Substitutions in a nanobody against a GNAT family N-acetyltransferase

The target was a GNAT family N-acetyltransferase, and the sequence used may represent one domain of the protein.

Target sequence: MDPRIVIHPPSPDDPHGGRRVHYDSAILGLARGESDLREFLRRAGFPGWEDADLEDPGLFRWEGGGPETWSE

The binder was a nanobody (VHH), which began as: QVQLQESGGGLVQPGGSLRLSCAASGSGFTILNMGWYRQAPGKQREQVATIYLVGRIIYADSVKGRFTISRDNAKNTVYLQMNSLKPEDTAVYYCNALWVDGGLRYKESWGQGTQVTVSS

Structure prediction before any mutation:
């Protein structure tokens, strides 16, 4: 199964940086760091949001850089 | 903007049932979660039931087994089936939605509230 959470690469079209985060076709928000991503997961109802392994390829698809990079 | 319209409240005897509906008007927004809160006079507003974007459902302990939340995504509507009602369930019930718009700003909407009265 492909992971349903996608973290897009930073874009120059997003002022002040950040990465758009989607669940399937639904936008969850613009994350500027790990804490933002976890908050989006909490708001969308993902169980285990606080401790989720952000590098687990079964849970997350990172397009471009991984969770160490949040801006261009 | 997301606007919420509740319906289905009323007066019912203990042991009875009611079904609340909350329709969210608008399109092009992501609703992250929707649900029901209630507030009795002199008490703090409390969560009753919430359904999240990913399908997770949370109930207050006091309503588990008696209330069921459900969702019709095509209509942006949530329902609260309330069975085995007790006088302690008497409150104004508010629909709530947390959502994000195209500008990626988080917003919260509340309904006007619907009175549920369970009279012994």
């Amino acid at each position: 199964m492909d992971p349903r959470i996608v973290i897009h690469p930073p874009s120059p079209d997003d002022p002040h940086g950040g990465r758009r985060v989607h669940y399937d076709s639904a936008i969850l928000g613009l994350a500027r760091g790990e804490s933002d991503l976890r908050e989006f997961l909490r708001r969308a109802g993902f169980p285990g949001w606080e401790d989720a392994d952000l590098e687990d390829p079964g849970l997350f698809r990172w397009e471009g850089g991984g969770p160490e990079t949040w801006s261009e | 903007q997301v606007q919420l319209q509740e319906s289905g409240g009323g007066l019912v005897q203990p042991g009875g049932s009611l079904r609340l509906s909350c329709a969210a008007s608008g399109s092009g927004f992501t609703i992250l979660n929707m649900g029901w809160y209630r507030q009795a006079p002199g008490k703090q507003r409390e969560q009753v039931a919430t359904i999240y974007l990913v399908g997770r459902i949370i109930y207050a302990d006091s309503v588990k087994g008696r209330f069921t939340i459900s969702r019709d995504n095509a209509k942006n509507t949530v329902y609260l089936q309330m069975n085995s009602l007790k006088p302690e369930d008497t409150a104004v019930y508010y629909c709530n939605a947390l959502w994000v718009d195209g500008g990626l700003r988080y917003k919260e909407s509340w309904g006007q509230g619907t009175q549920v009265t369970v009279s012994s």

The site on the target combined strand residues (Ile5, Arg20, Tyr23 and Ala26 through Leu30), helical residues (Phe40, Arg42, Arg43 and Ala44) and loop residues (Gly45, Phe46 and Trp49). Numbering runs sequentially along each chain and follows no antibody scheme. All structures and binding effects described here were computed with a model, not measured.

In the starting design, the binder's CDR2 residues Tyr52, Leu53 and Val54 gathered around target Ala44. From CDR1, Thr30 and Asn33 hydrogen-bonded to the target backbone, and Leu32 lay against target Leu28 and Arg43. CDR3 contributed Leu98, Val100, Leu104 and Tyr106. Each variant was made from, and compared with, the best design so far, called the reference.

Introducing Gly102 to Leu in the binder's CDR3 was predicted to leave binding about the same. Neither the glycine nor the leucine kept a lasting contact with the target, so the added hydrophobic side chain apparently had nothing to settle against. The starting design remained the reference.

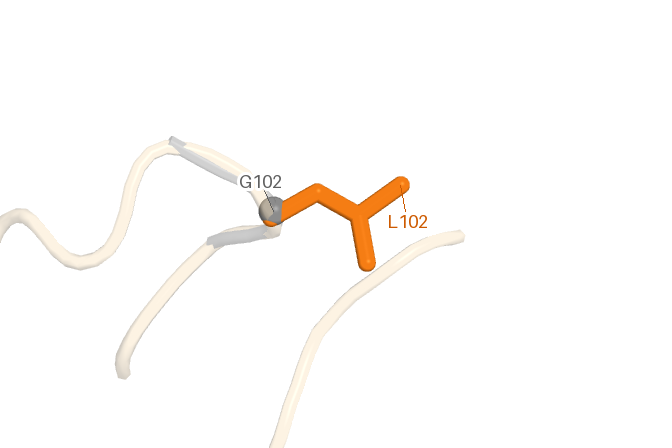
Gly102 to Leu is shown with the old side chain in gray and the new one in orange, with no target residue (blue in close-ups) near enough to be drawn. Throughout, dashed lines are the polar contacts of just the one model drawn; the discussion ignores those that don't recur across predictions.

For Tyr52 to Glu in CDR2, the model expected binding to fall sharply. The tyrosine had rested against target Arg43, Ala44 and Gly45, whereas the glutamate variant could not be placed reliably on the target. Its contacts were therefore unknown, though a small charged group is plausibly a poor substitute for a broad ring on this surface. Tyr52 was kept.

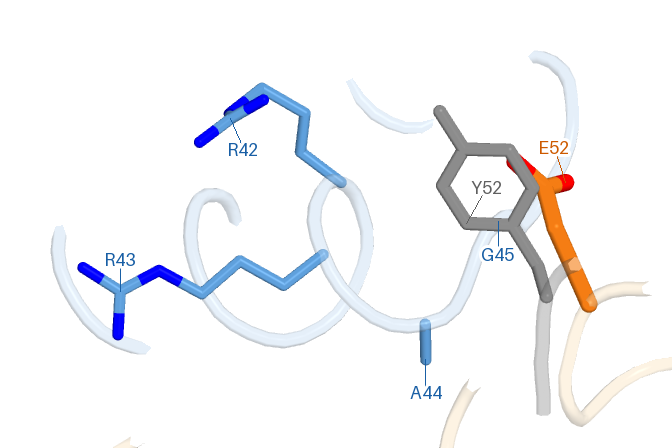
Binder Tyr52 to Glu is shown with target Arg42, Arg43, Ala44 and Gly45.

With the reference as the baseline, Val54 to Met in CDR2 raised the predicted affinity. Methionine kept the valine's contacts with target Tyr23, Ala44, Gly45 and Phe46, along with the main-chain hydrogen bond to Ala44, and also reached Ile5. A somewhat longer, nonaromatic side chain probably filled this hydrophobic patch better than the compact valine. This variant became the reference.

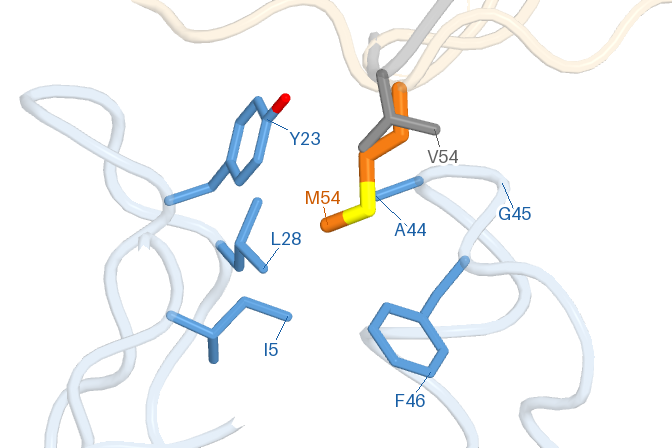
Binder Val54 to Met is shown with target Ile5, Tyr23, Leu28, Ala44, Gly45 and Phe46.

Introducing Met54 to Trp at the same position was predicted to lower binding greatly. Tryptophan retained the methionine's partners and added target Leu28 and Pro47, while binder Val100 also gained Leu28. However, binder Leu53 lost target Tyr23, and binder Arg56 lost target Gly45. The rigid indole may have made room for itself at the expense of its CDR2 neighbours, so touching more residues did not mean fitting better. Met54 stayed.

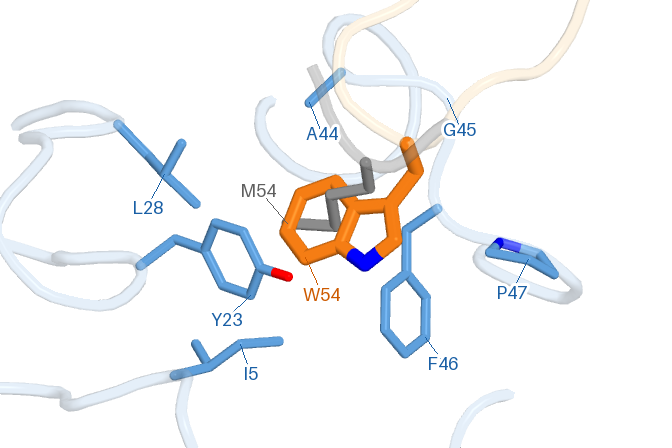
Binder Met54 to Trp is shown with target residues including Tyr23, Leu28, Gly45 and Pro47.

For Arg56 to Lys in CDR2, the model expected binding to hold. Both side chains lay against target Gly45, and the exchange preserved a long, flexible, positively charged residue. With no clear gain, the reference kept Arg56.

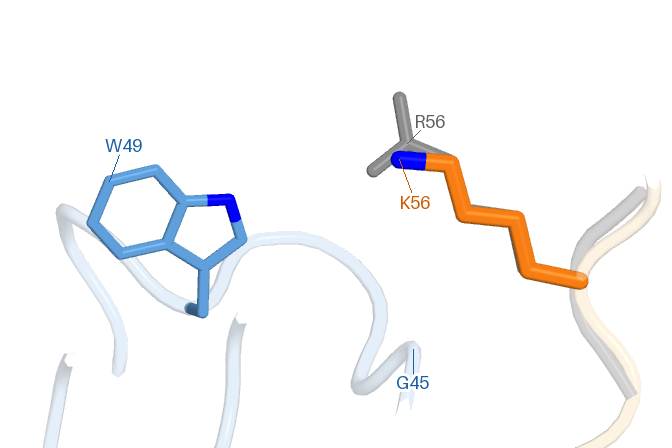
Binder Arg56 to Lys is shown with target Gly45 and Trp49.

Against the reference that now carried Met54, Tyr52 to Glu lowered the predicted affinity by a wide margin. Glutamate touched only target Gly45, giving up the ring's contacts with Arg43 and Ala44. The losses extended into CDR1, where Thr30 no longer hydrogen-bonded to the backbone of target Ile27 and Leu32 left target Arg43. An acid might seem suited to the nearby target arginines, but no salt bridge appeared. The substitution was dropped.

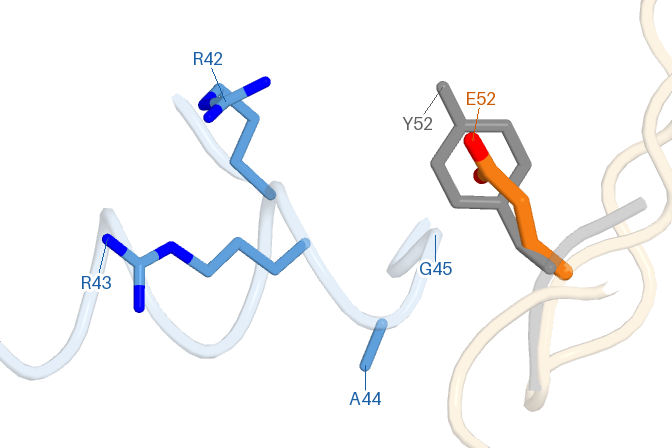
Binder Tyr52 to Glu is shown beside the target stretch from Arg42 to Gly45.

Introducing Tyr52 to Lys was predicted to weaken binding severely. Lysine touched target Ala44 and Gly45 and hydrogen-bonded to the backbone of Arg42, but it also brought its positive charge near that arginine. Both it and binder Leu32 lacked the earlier contact with target Arg43. Since either charge fared badly, loss of the aromatic ring's packing was the likeliest common cause. Tyr52 remained.

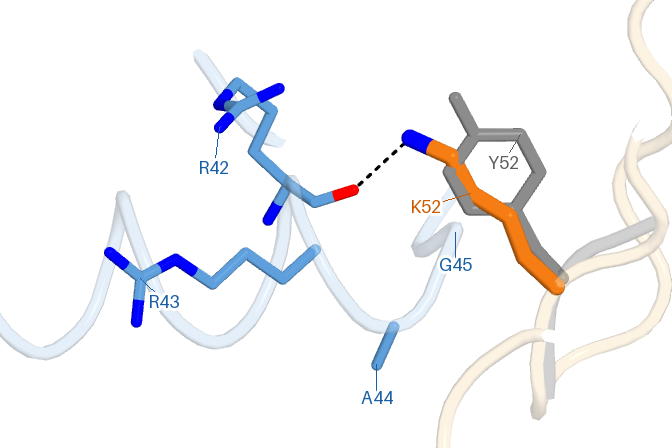
Binder Tyr52 to Lys is shown with target Arg42, Arg43, Ala44 and Gly45.

For Leu98 to Ile in CDR3, the model expected little change in binding. Leucine had leaned on target Arg43, while isoleucine, which branches closer to the backbone, only grazed it. This particular contact therefore seemed to contribute little, and Leu98 was retained.

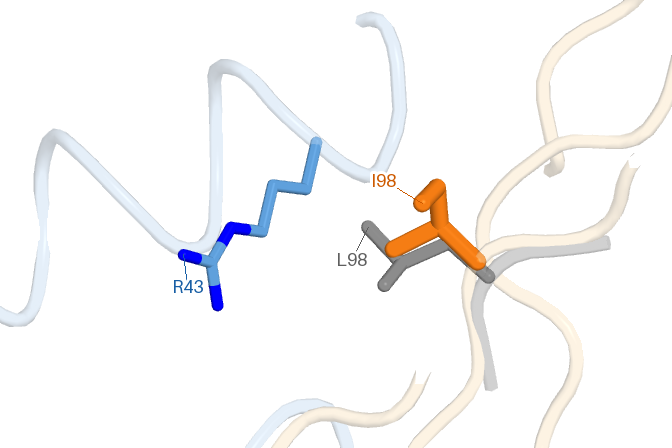
Binder Leu98 to Ile is shown with target Arg43.

Relative to the reference, Leu53 to Trp in CDR2 sharply lowered the computed affinity. Leucine had fitted against target Tyr23 and Ala44, and with tryptophan the model found no dependable arrangement of the complex. The space beside these strand and helix residues may be too tight for an indole, although there were no reliable new contacts to confirm this. Leu53 was kept.

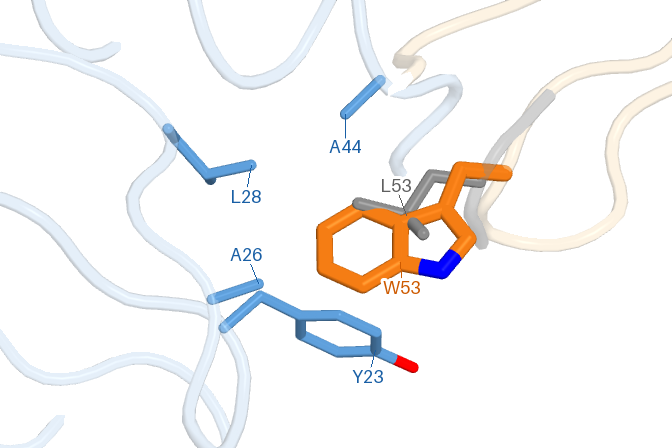
Binder Leu53 to Trp is shown with target Tyr23, Ala26, Leu28 and Ala44.

Introducing Leu32 to Asp in CDR1 was predicted to cause a large loss of binding. In the reference, this leucine touched target Leu28, Arg43 and Ala44, but the position of the aspartate variant on the target was uncertain. A short carboxylate would probably give up hydrophobic packing and be costly to strip of water, even with an arginine nearby. Leu32 stayed.

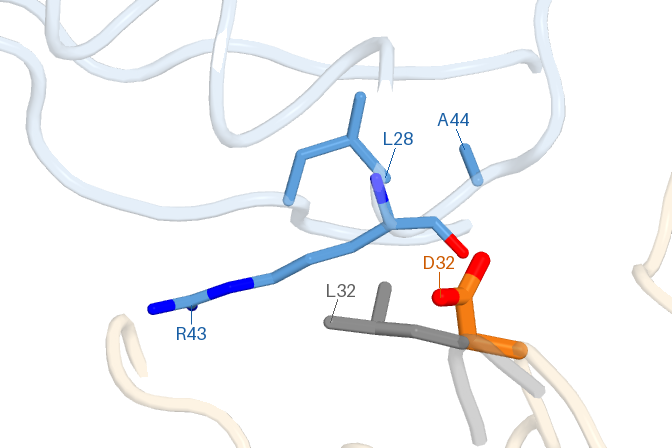
Binder Leu32 to Asp is shown with target Leu28, Arg43 and Ala44.

For Asp101 to Ser in CDR3, the model expected binding to stay level. Neither residue engaged the target consistently, which fitted the lack of response to removing the negative charge. The reference was unchanged.

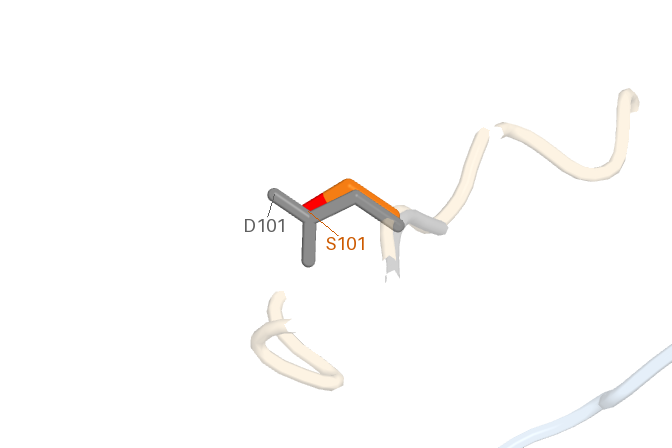
Binder Asp101 to Ser is shown with no target residue close enough to be drawn.

With the reference as the baseline, Phe29 to Arg in CDR1 raised the modelled affinity. Neither phenylalanine nor arginine made a persistent contact with the target, so the contacts did not explain the gain. An indirect effect on the loop's conformation was possible but unproven. Arg29 joined Met54 in the new reference.

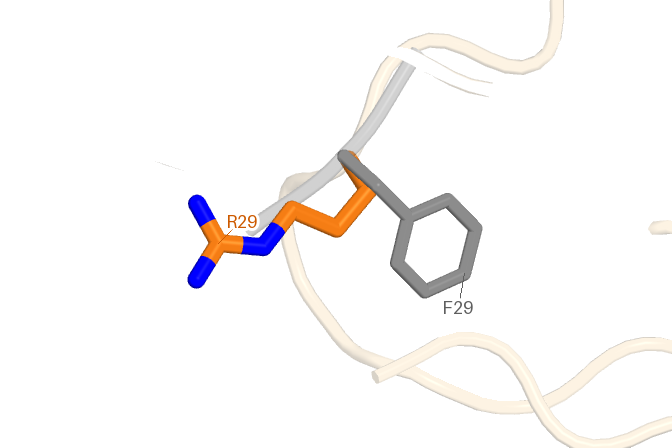
Binder Phe29 to Arg is shown without target residues, none being near enough to draw.

Introducing Thr30 to Ser in CDR1 was predicted to leave binding intact. Serine kept the hydrogen bond to the backbone of target Ile27 but, lacking the methyl group, lost the packing against Ala26 and Ile27. Meanwhile, binder Arg29 came to touch target Ile27 and approached the similarly charged target Arg20. The preserved hydrogen bond may have been what mattered, or the other changes may have offset each other. Thr30 was retained.

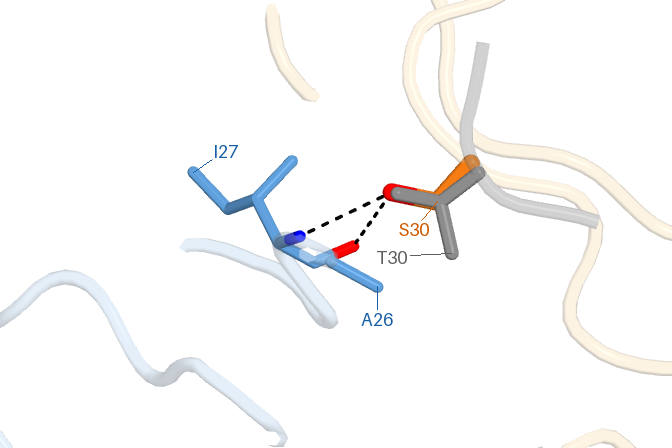
Binder Thr30 to Ser is shown with target Ala26 and Ile27.

For Met54 to Leu in CDR2, the model expected binding to hold. Leucine no longer reached target Ile5, but kept Tyr23, Ala44, Gly45 and Phe46 and the main-chain hydrogen bond. This suggested that methionine's advantage over valine owed more to overall size and shape than to the Ile5 contact itself. The reference kept Met54.

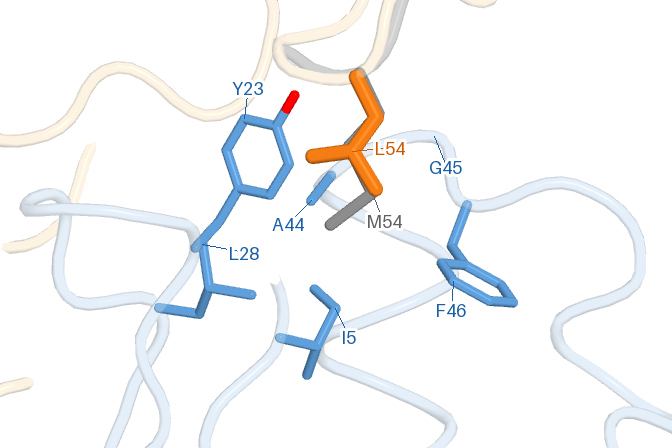
Binder Met54 to Leu is shown with target Ile5, Tyr23, Leu28, Ala44, Gly45 and Phe46.

Compared with the reference, Asn33 to Gln in CDR1 kept the predicted affinity near baseline. The longer amide still hydrogen-bonded to the backbone of target Arg43. Binder Leu32 lost its contact with target Leu28, apparently at little net cost. Asn33 remained.

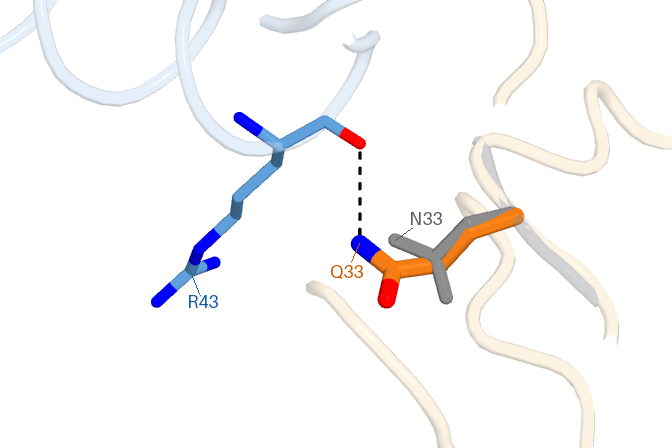
Binder Asn33 to Gln is shown with target Arg43.

Introducing Tyr106 to His in CDR3 was predicted to raise binding. Histidine preserved the tyrosine's hydrogen bond to the backbone of target Leu28 and its contact with Phe40. Where tyrosine had simply lain against target Arg43, histidine formed a hydrogen bond, and binder Val100 gained a contact with target Leu28. The smaller imidazole can donate and accept hydrogen bonds at separate nitrogens, which probably suited a spot between exposed backbone and an arginine. His106 was carried into the reference.

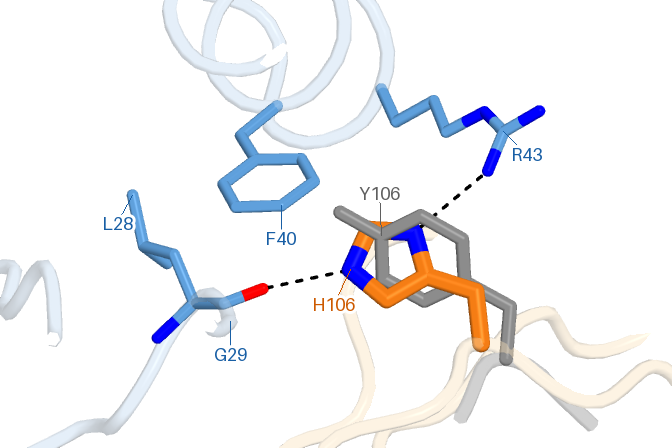
Binder Tyr106 to His is shown with target Leu28, Gly29, Phe40 and Arg43.

For Arg56 to Leu in CDR2, the model expected binding to remain much the same. Leucine touched target Gly45 just as arginine and lysine had, suggesting that this contact did not depend on a positive charge. Arg56 was kept.

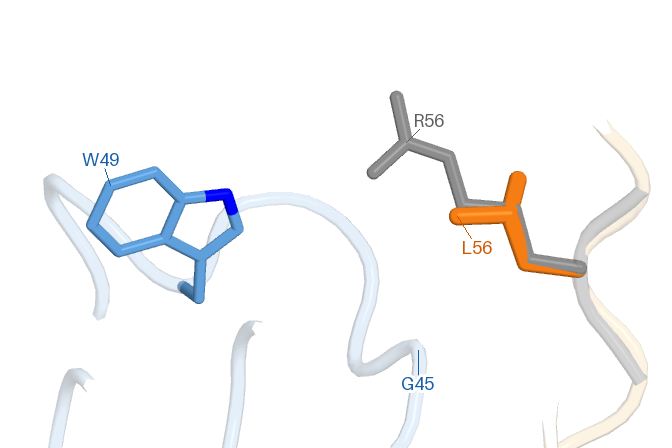
Binder Arg56 to Leu is shown with target Gly45 and Trp49.

The best design overall combined Val54 to Met, Phe29 to Arg and Tyr106 to His. Its predicted binding was far better than that of the starting nanobody, and its interface was modelled with confidence.

Final sequence: QVQLQESGGGLVQPGGSLRLSCAASGSGRTILNMGWYRQAPGKQREQVATIYLMGRIIYADSVKGRFTISRDNAKNTVYLQMNSLKPEDTAVYYCNALWVDGGLRHKESWGQGTQVTVSS

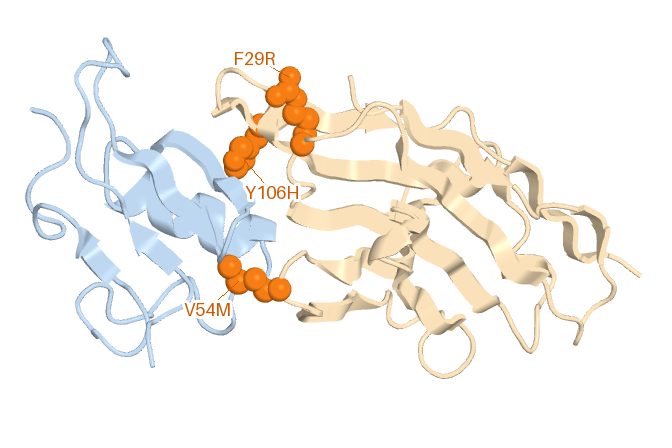
The whole final complex is shown with the target in pale blue, the binder in pale orange and the side chains that differ from the start as orange spheres.

Taken together, the predictions favored a binder with closely fitted, uncharged side chains around target Arg43, Ala44 and Gly45 and the neighbouring Tyr23 and Leu28. On the binder, that meant tyrosine at 52, leucine at 32 and 53, and a medium-sized hydrophobic residue, methionine or leucine, at 54. Around this core, the favored design hydrogen-bonded to the target backbone through the main chain of CDR2 and through binder positions 30, 33 and 106. Threonine or serine served at 30 and either amide at 33, while histidine was preferred to tyrosine at 106, where it also bonded to target Arg43. Arginine was favored over phenylalanine at binder position 29 for reasons the contacts did not reveal.

Binder positions 56, 98, 101 and 102 tolerated the substitutions tried but offered no predicted gain. The changes to avoid, according to the predictions, were a charge of either sign at 52, aspartate at 32, and the bulk of tryptophan at 53 or 54.